A binder for this site has to reconcile two kinds of chemistry. The target, an MD-2-related lipid-recognition domain-containing protein from Bursaphelenchus, presents aromatic and aliphatic side chains right beside charged ones, so covering its greasy surface means accommodating polar neighbors too. Our candidate is a helical minibinder of 88 residues.

The target sequence: MKLFLLCFLATVSAFPQNVIDDVHVLEDCAFPNNTDTKFHTYNCDDNVQIQVIDAVVLNRDTQQEIYPVDVKVPLLIKLRSKNNGDPITSNKVDVELAEFSKSWVTRKCQWNSVPTFGLLKNIDGCEFAKNCPLQSGDLDLLLPLDLSKYSKILKFLTGNKAYQLKIVMKDDKNENRPISCVMAQLKFSS

The starting binder: SELQRILAQILGLMREIAGYIQYMPNFNYDFVQRMYRHYQAEVRDALEYGNGTEEEIEELREDMKDLRDYLREKLKEMKEEKEARRRQ

All structures and outcomes here are inferred from a structure prediction model, not measured. Each round makes its replacements in the working design, the best sequence so far, and is judged against it.

Round 1 pairs R34F with R37N in the binder's second helix. R34 forms a salt bridge with the target's E99 and hydrogen-bonds to its F156 backbone, close to the like charge of K161, while R37 rests on the target's I20. Per the model, the pair probably impairs recognition severely. No reliable pose emerges. Phenylalanine cannot supply arginine's polar bonds, a plausible cause, though the two replacements are not separated.

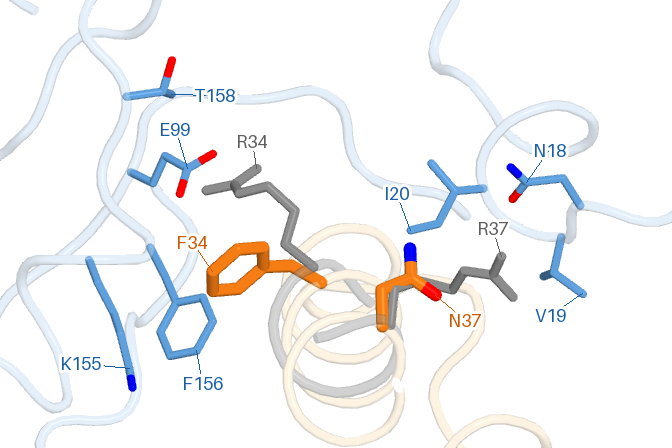
R34F and R37N laid onto the earlier pose near the target's I20, E99 and F156, with old side chains gray, new ones orange and target residues blue. Here and below, any dashes link polar atoms that lie close in one sampled model; a bond that most other predictions lack is treated as absent in the text.

Round 2 tries F31Y, also in helix 2, where the phenylalanine nestles among the target's V114, P115, F156 and L157. By the model's reckoning, this variant is a weaker binder than the working design. Tyrosine loses L157 and hydrogen-bonds to the target's I153 backbone. That bond may not repay the cost of putting a hydroxyl in such oily surroundings.

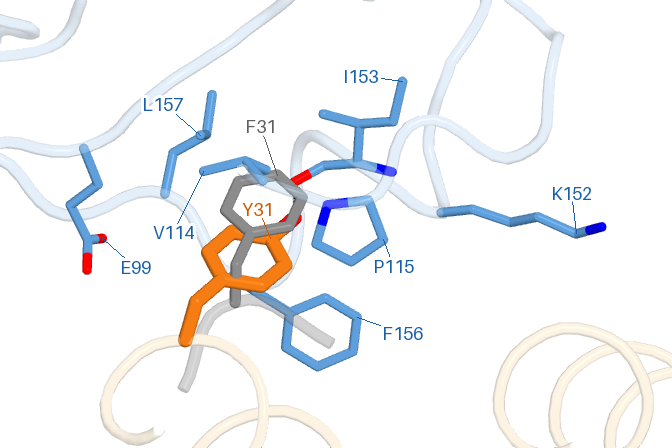
F31Y among the target's V114, P115, I153, F156 and L157.

Round 3 replaces the same buried-looking ring with a flexible chain, F31M. In the prediction, the variant looks neither better nor worse. Methionine holds V114 and F156 but gives up P115 and L157, while the binder's M35 picks up P115. Losing L157 is thus tolerable, which suggests that tyrosine's trouble is its polarity or extra length. F31 stays.

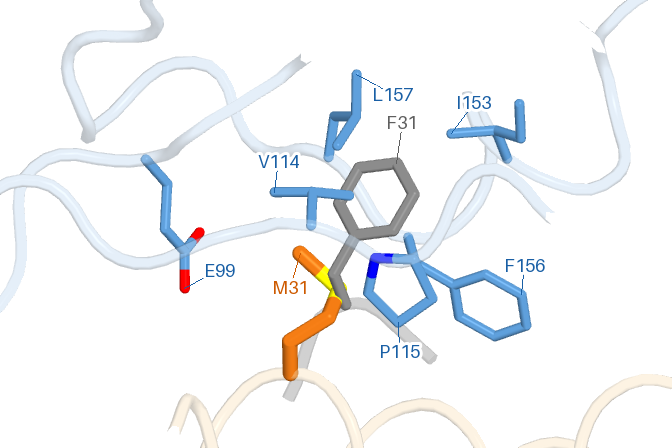
F31M beside the target's V114, P115, F156 and L157.

Round 4 combines N26L, at a loop residue that only grazes the target's V105, with D63F, at a helix 3 aspartate salt-bridged to the target's K152. Predicted affinity decreases. The leucine finds no lasting partner, and F63 lies against the target's F117 and K152. Trading a charge pair for nonpolar contact may be the cost, but N26L could contribute.

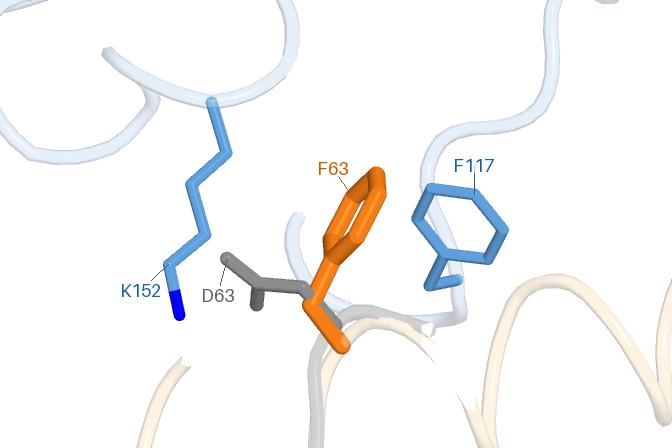
D63F near the target's F117 and K152, with the old binder laid onto the new pose.

Round 5 makes Y70M in helix 3, where tyrosine covers the target's P115 and F117. The model suggests that this impairs recognition. Methionine reaches both partners, but the binder's D63 loses its salt bridge to K152. A broad, rigid ring may seat this helix better than a flexible chain does.

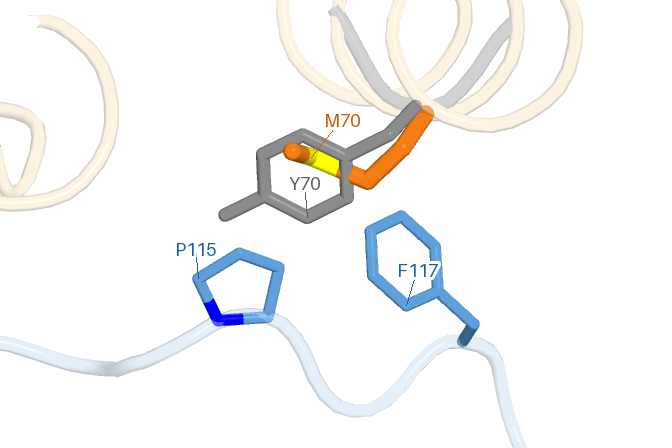
Y70M against the target's P115 and F117, with the old binder laid onto the new pose.

Round 6 reverses a charge with D30K. This helix 2 aspartate just brushes the target's V23, W104 and K161. The variant is reckoned by the model to be a much weaker binder. The pose shifts, with lysine against the target's L26 and the binder's loop making new hydrogen bonds to the target's S103 and S113. Repulsion from K161 could be responsible, so even a lightly touching residue may matter through its charge.

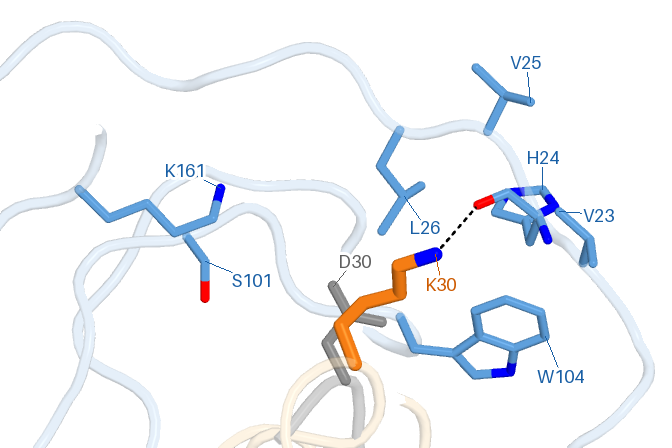
D30K with the target's V23, L26, W104 and K161.

Round 7 tests R34K, at the arginine that links the target's E99 and F156 backbone. As modelled, it looks like a worse binder. Lysine retains both bonds and is no longer close to K161, so the contacts don't explain the decline. Arginine's flat guanidinium group may bridge the two partners with better geometry.

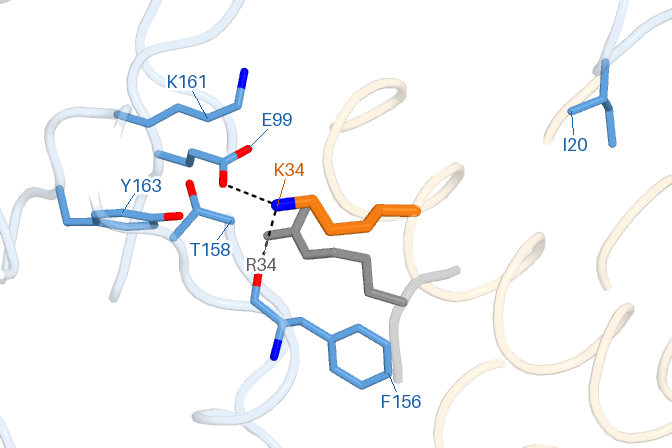
R34K near the target's E99, F156 and K161.

Round 8 brings N28I to the binder's loop, where asparagine leans on the target's N112. Computed affinity is maintained. I28 gives up that contact and hydrogen-bonds through its backbone to the target's W104, something that needs no particular side chain. The working design is unchanged.

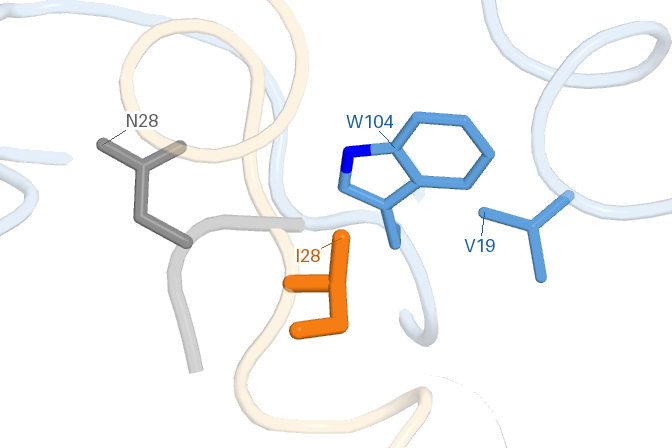
N28I near the target's V19 and W104, with the old binder laid onto the new pose.

Round 9 revisits that N112 contact with N28D and adds H38N, at a helix 2 histidine lying on the target's F156. Per the model, the pair probably leaves recognition intact. D28 touches the target's S103 and hydrogen-bonds to W104 and N112, N38 still meets F156, and the binder's E42 gains a salt bridge to the target's K155. The added bonds bring no net gain, perhaps because these groups are equally content in water. Neither replacement is kept.

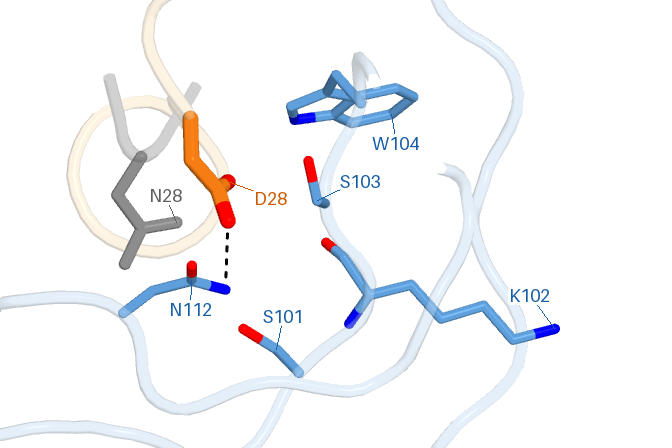
N28D near the target's S103, W104 and N112, with the old binder laid onto the new pose.

Round 10 makes R34Q, removing the charge that pairs with the target's E99. The model rates this variant a weaker binder. Glutamine forms neither the salt bridge nor the backbone hydrogen bond and scarcely reaches F156. Taken with lysine, this suggests that the site prefers arginine's charge and shape together.

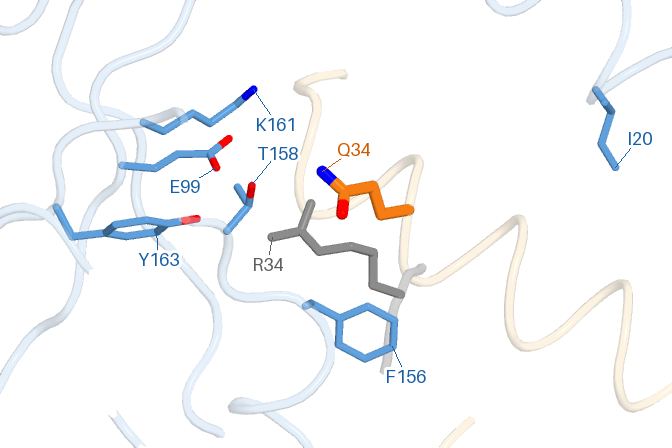
R34Q near the target's E99 and F156.

Round 11 introduces K74V in helix 3, where lysine has only glancing contact with the target's S113. The variant looks like a better binder in the prediction, and it becomes the working design. Valine has no persistent target contact, but the pose shifts, and the binder's A18 meets the target's I20 as R37 leaves it. Shedding a long, charged side chain may let the binder settle differently, though the contacts offer no direct explanation.

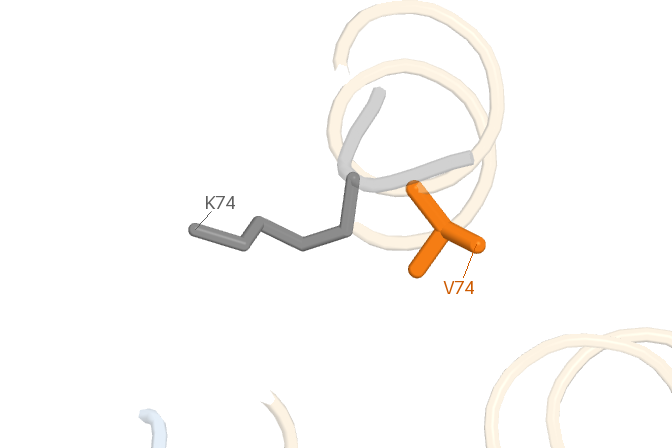
K74V, with the old binder laid onto the new pose and no target residue close enough to draw.

Round 12 tries Q33M in helix 2. Glutamine here touches the target's I20 and V23 and hydrogen-bonds to the I20 backbone. Predicted affinity holds steady. Methionine keeps none of this, and the binder's A18 also slips off I20, so these contacts seem dispensable. Q33 remains.

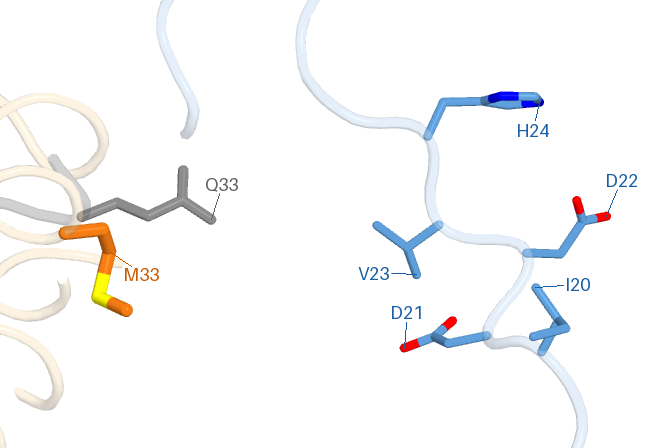
Q33M beside the target's I20 to H24 stretch.

Round 13 joins V32I and L47E, both at helix 2 positions without stable target contact. Per the model, they probably enhance recognition, and both are carried forward. I32 just reaches the target's I20, E47 stays out of contact, and the binder's Y36 gains a hydrogen bond to the target's D21. A slightly larger side chain might adjust the packing, or glutamate might suit the helix better, but neither can take the credit alone.

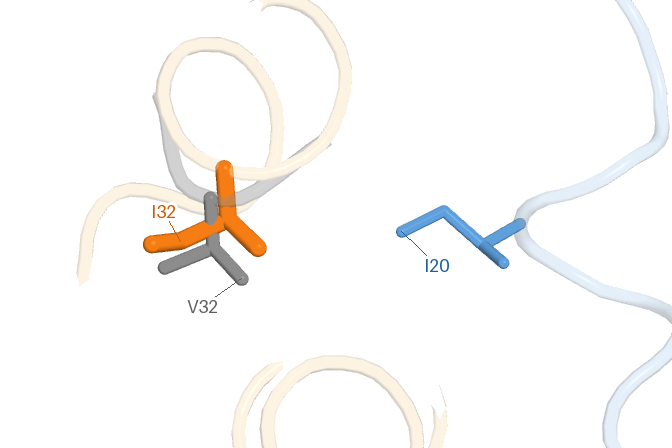
V32I near the target's I20.

Round 14 makes A18R in helix 1, where alanine sits against the target's I20. By the model's reckoning, this is a stronger binder, and it takes over as the working design. The pose moves again. R18 packs against the target's W104, the binder's I21 meets W104 and V105, and its P25 backbone hydrogen-bonds to the target's S103, while Y36 lets go of I20 and D21. Arginine's long chain and flat cationic tip suit a tryptophan ring, and probably help draw helix 1 onto this loop.

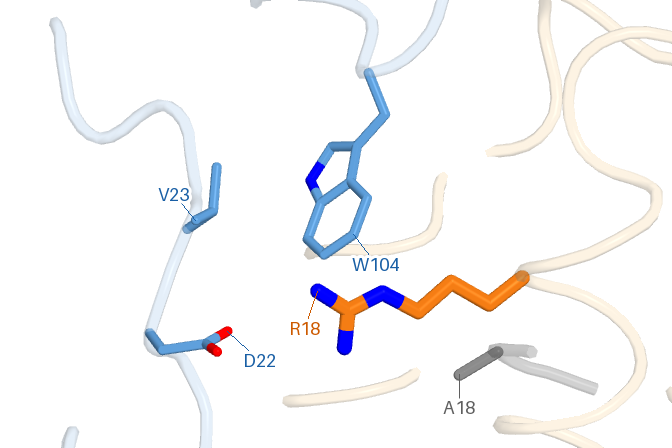
A18R near the target's D22, V23 and W104, with the old binder laid onto the new pose.

Round 15 repeats Q33M in the new pose, where glutamine merely skims the target's W104. The modelled variant looks no better and no worse. Methionine does lie against the tryptophan, but perhaps adds little to a ring that other binder residues already cover. It is not adopted.

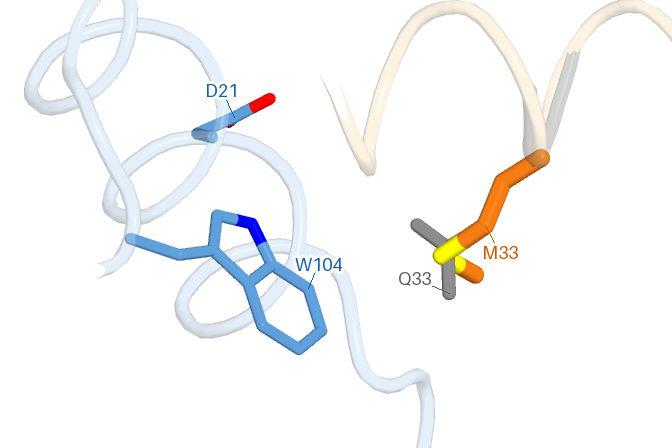
Q33M near the target's D21 and W104.

Round 16 neutralizes a helix 2 glutamate with E48Q, at a position with no regular target partner. Expected affinity is unchanged. Glutamine finds no partner either, so this charge appears unimportant to the interface. E48 stays.

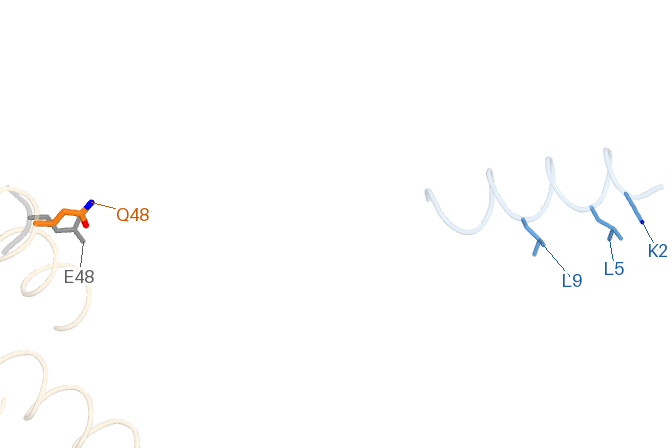
E48Q with the target's K2, L5 and L9.

Round 17 moves next door with Y49N, where the tyrosine likewise has no sustained contact with the target. The model indicates that recognition probably stays intact. Asparagine also stays clear, consistent with a position outside the binding face, and Y49 is retained.

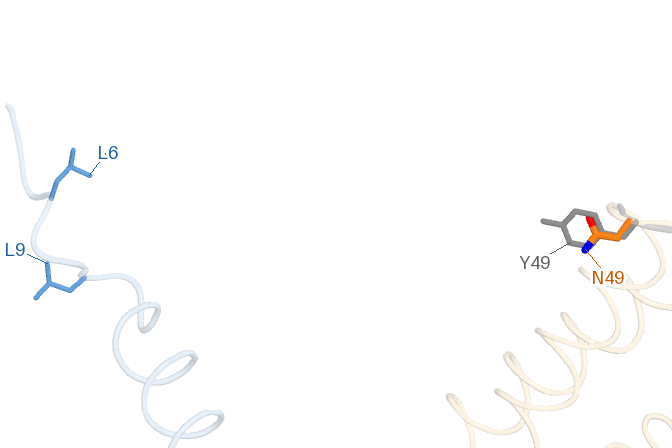
Y49N with the target's L6 and L9.

Round 18 couples N26Y with R44W. The loop's N26 now hydrogen-bonds through its backbone to the target's S113, while R44 in helix 2 has no settled contact. By the model's reckoning, the variant binds as well as the working design. Y26 preserves the backbone-to-backbone bond, presumably because it depends little on the side chain, and W44 engages nothing. The binder's Q33 gains contact with the target's W104 as D30 loses its hydrogen bond there. Neither replacement is kept.

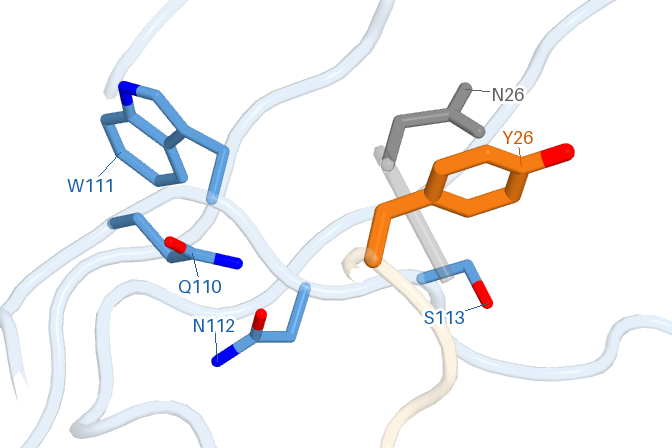
N26Y alongside the target's Q110, W111, N112 and S113.

The best design overall is the one from round 14, carrying A18R, V32I, L47E and K74V. It is predicted to bind far better than the start, with a confidently modelled interface.

Its sequence: SELQRILAQILGLMREIRGYIQYMPNFNYDFIQRMYRHYQAEVRDAEEYGNGTEEEIEELREDMKDLRDYLREVLKEMKEEKEARRRQ

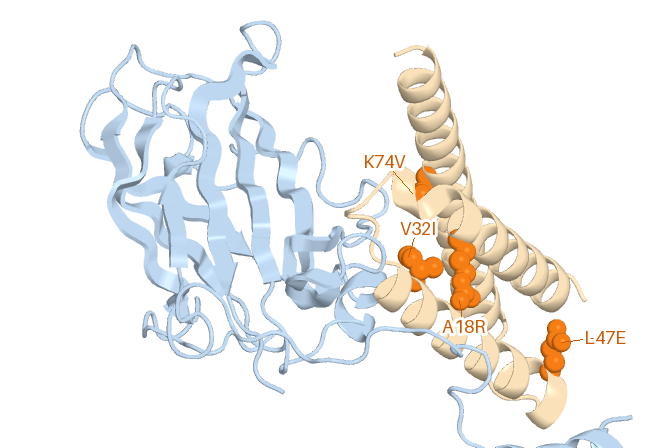
The final complex, with the target pale blue, the binder pale orange and side chains that differ from the start as orange spheres.

For this target, the predictions favor nonpolar cover over its V114, P115, F117, F156 and L157. The binder supplies that with F31, I32, M35, Y39 and Y70. Position 31 takes phenylalanine or methionine more readily than tyrosine, and position 70 prefers its ring to methionine. Around this patch, the model favors arginine at binder position 34, bridging the target's E99 and F156 backbone, and the best design retains D63 and D66 opposite the target's K152.

The other anchor is the target's W104 and V105 loop. The binder's R18, I21 and Y29 pack there and D30 hydrogen-bonds to W104, while the binder's own loop makes backbone hydrogen bonds to the target's S103, Q110 and S113. Valine is favored over lysine at binder position 74, and I32 and E47 are supported only as a pair.

The predictions argue against lysine at binder position 30, against even a conservative substitute for R34 and, less certainly, against a hydrophobic residue in place of D63. Binder positions 28, 33, 48 and 49 tolerate the replacements tried, but extra contacts at 28 and 33 bring no predicted gain.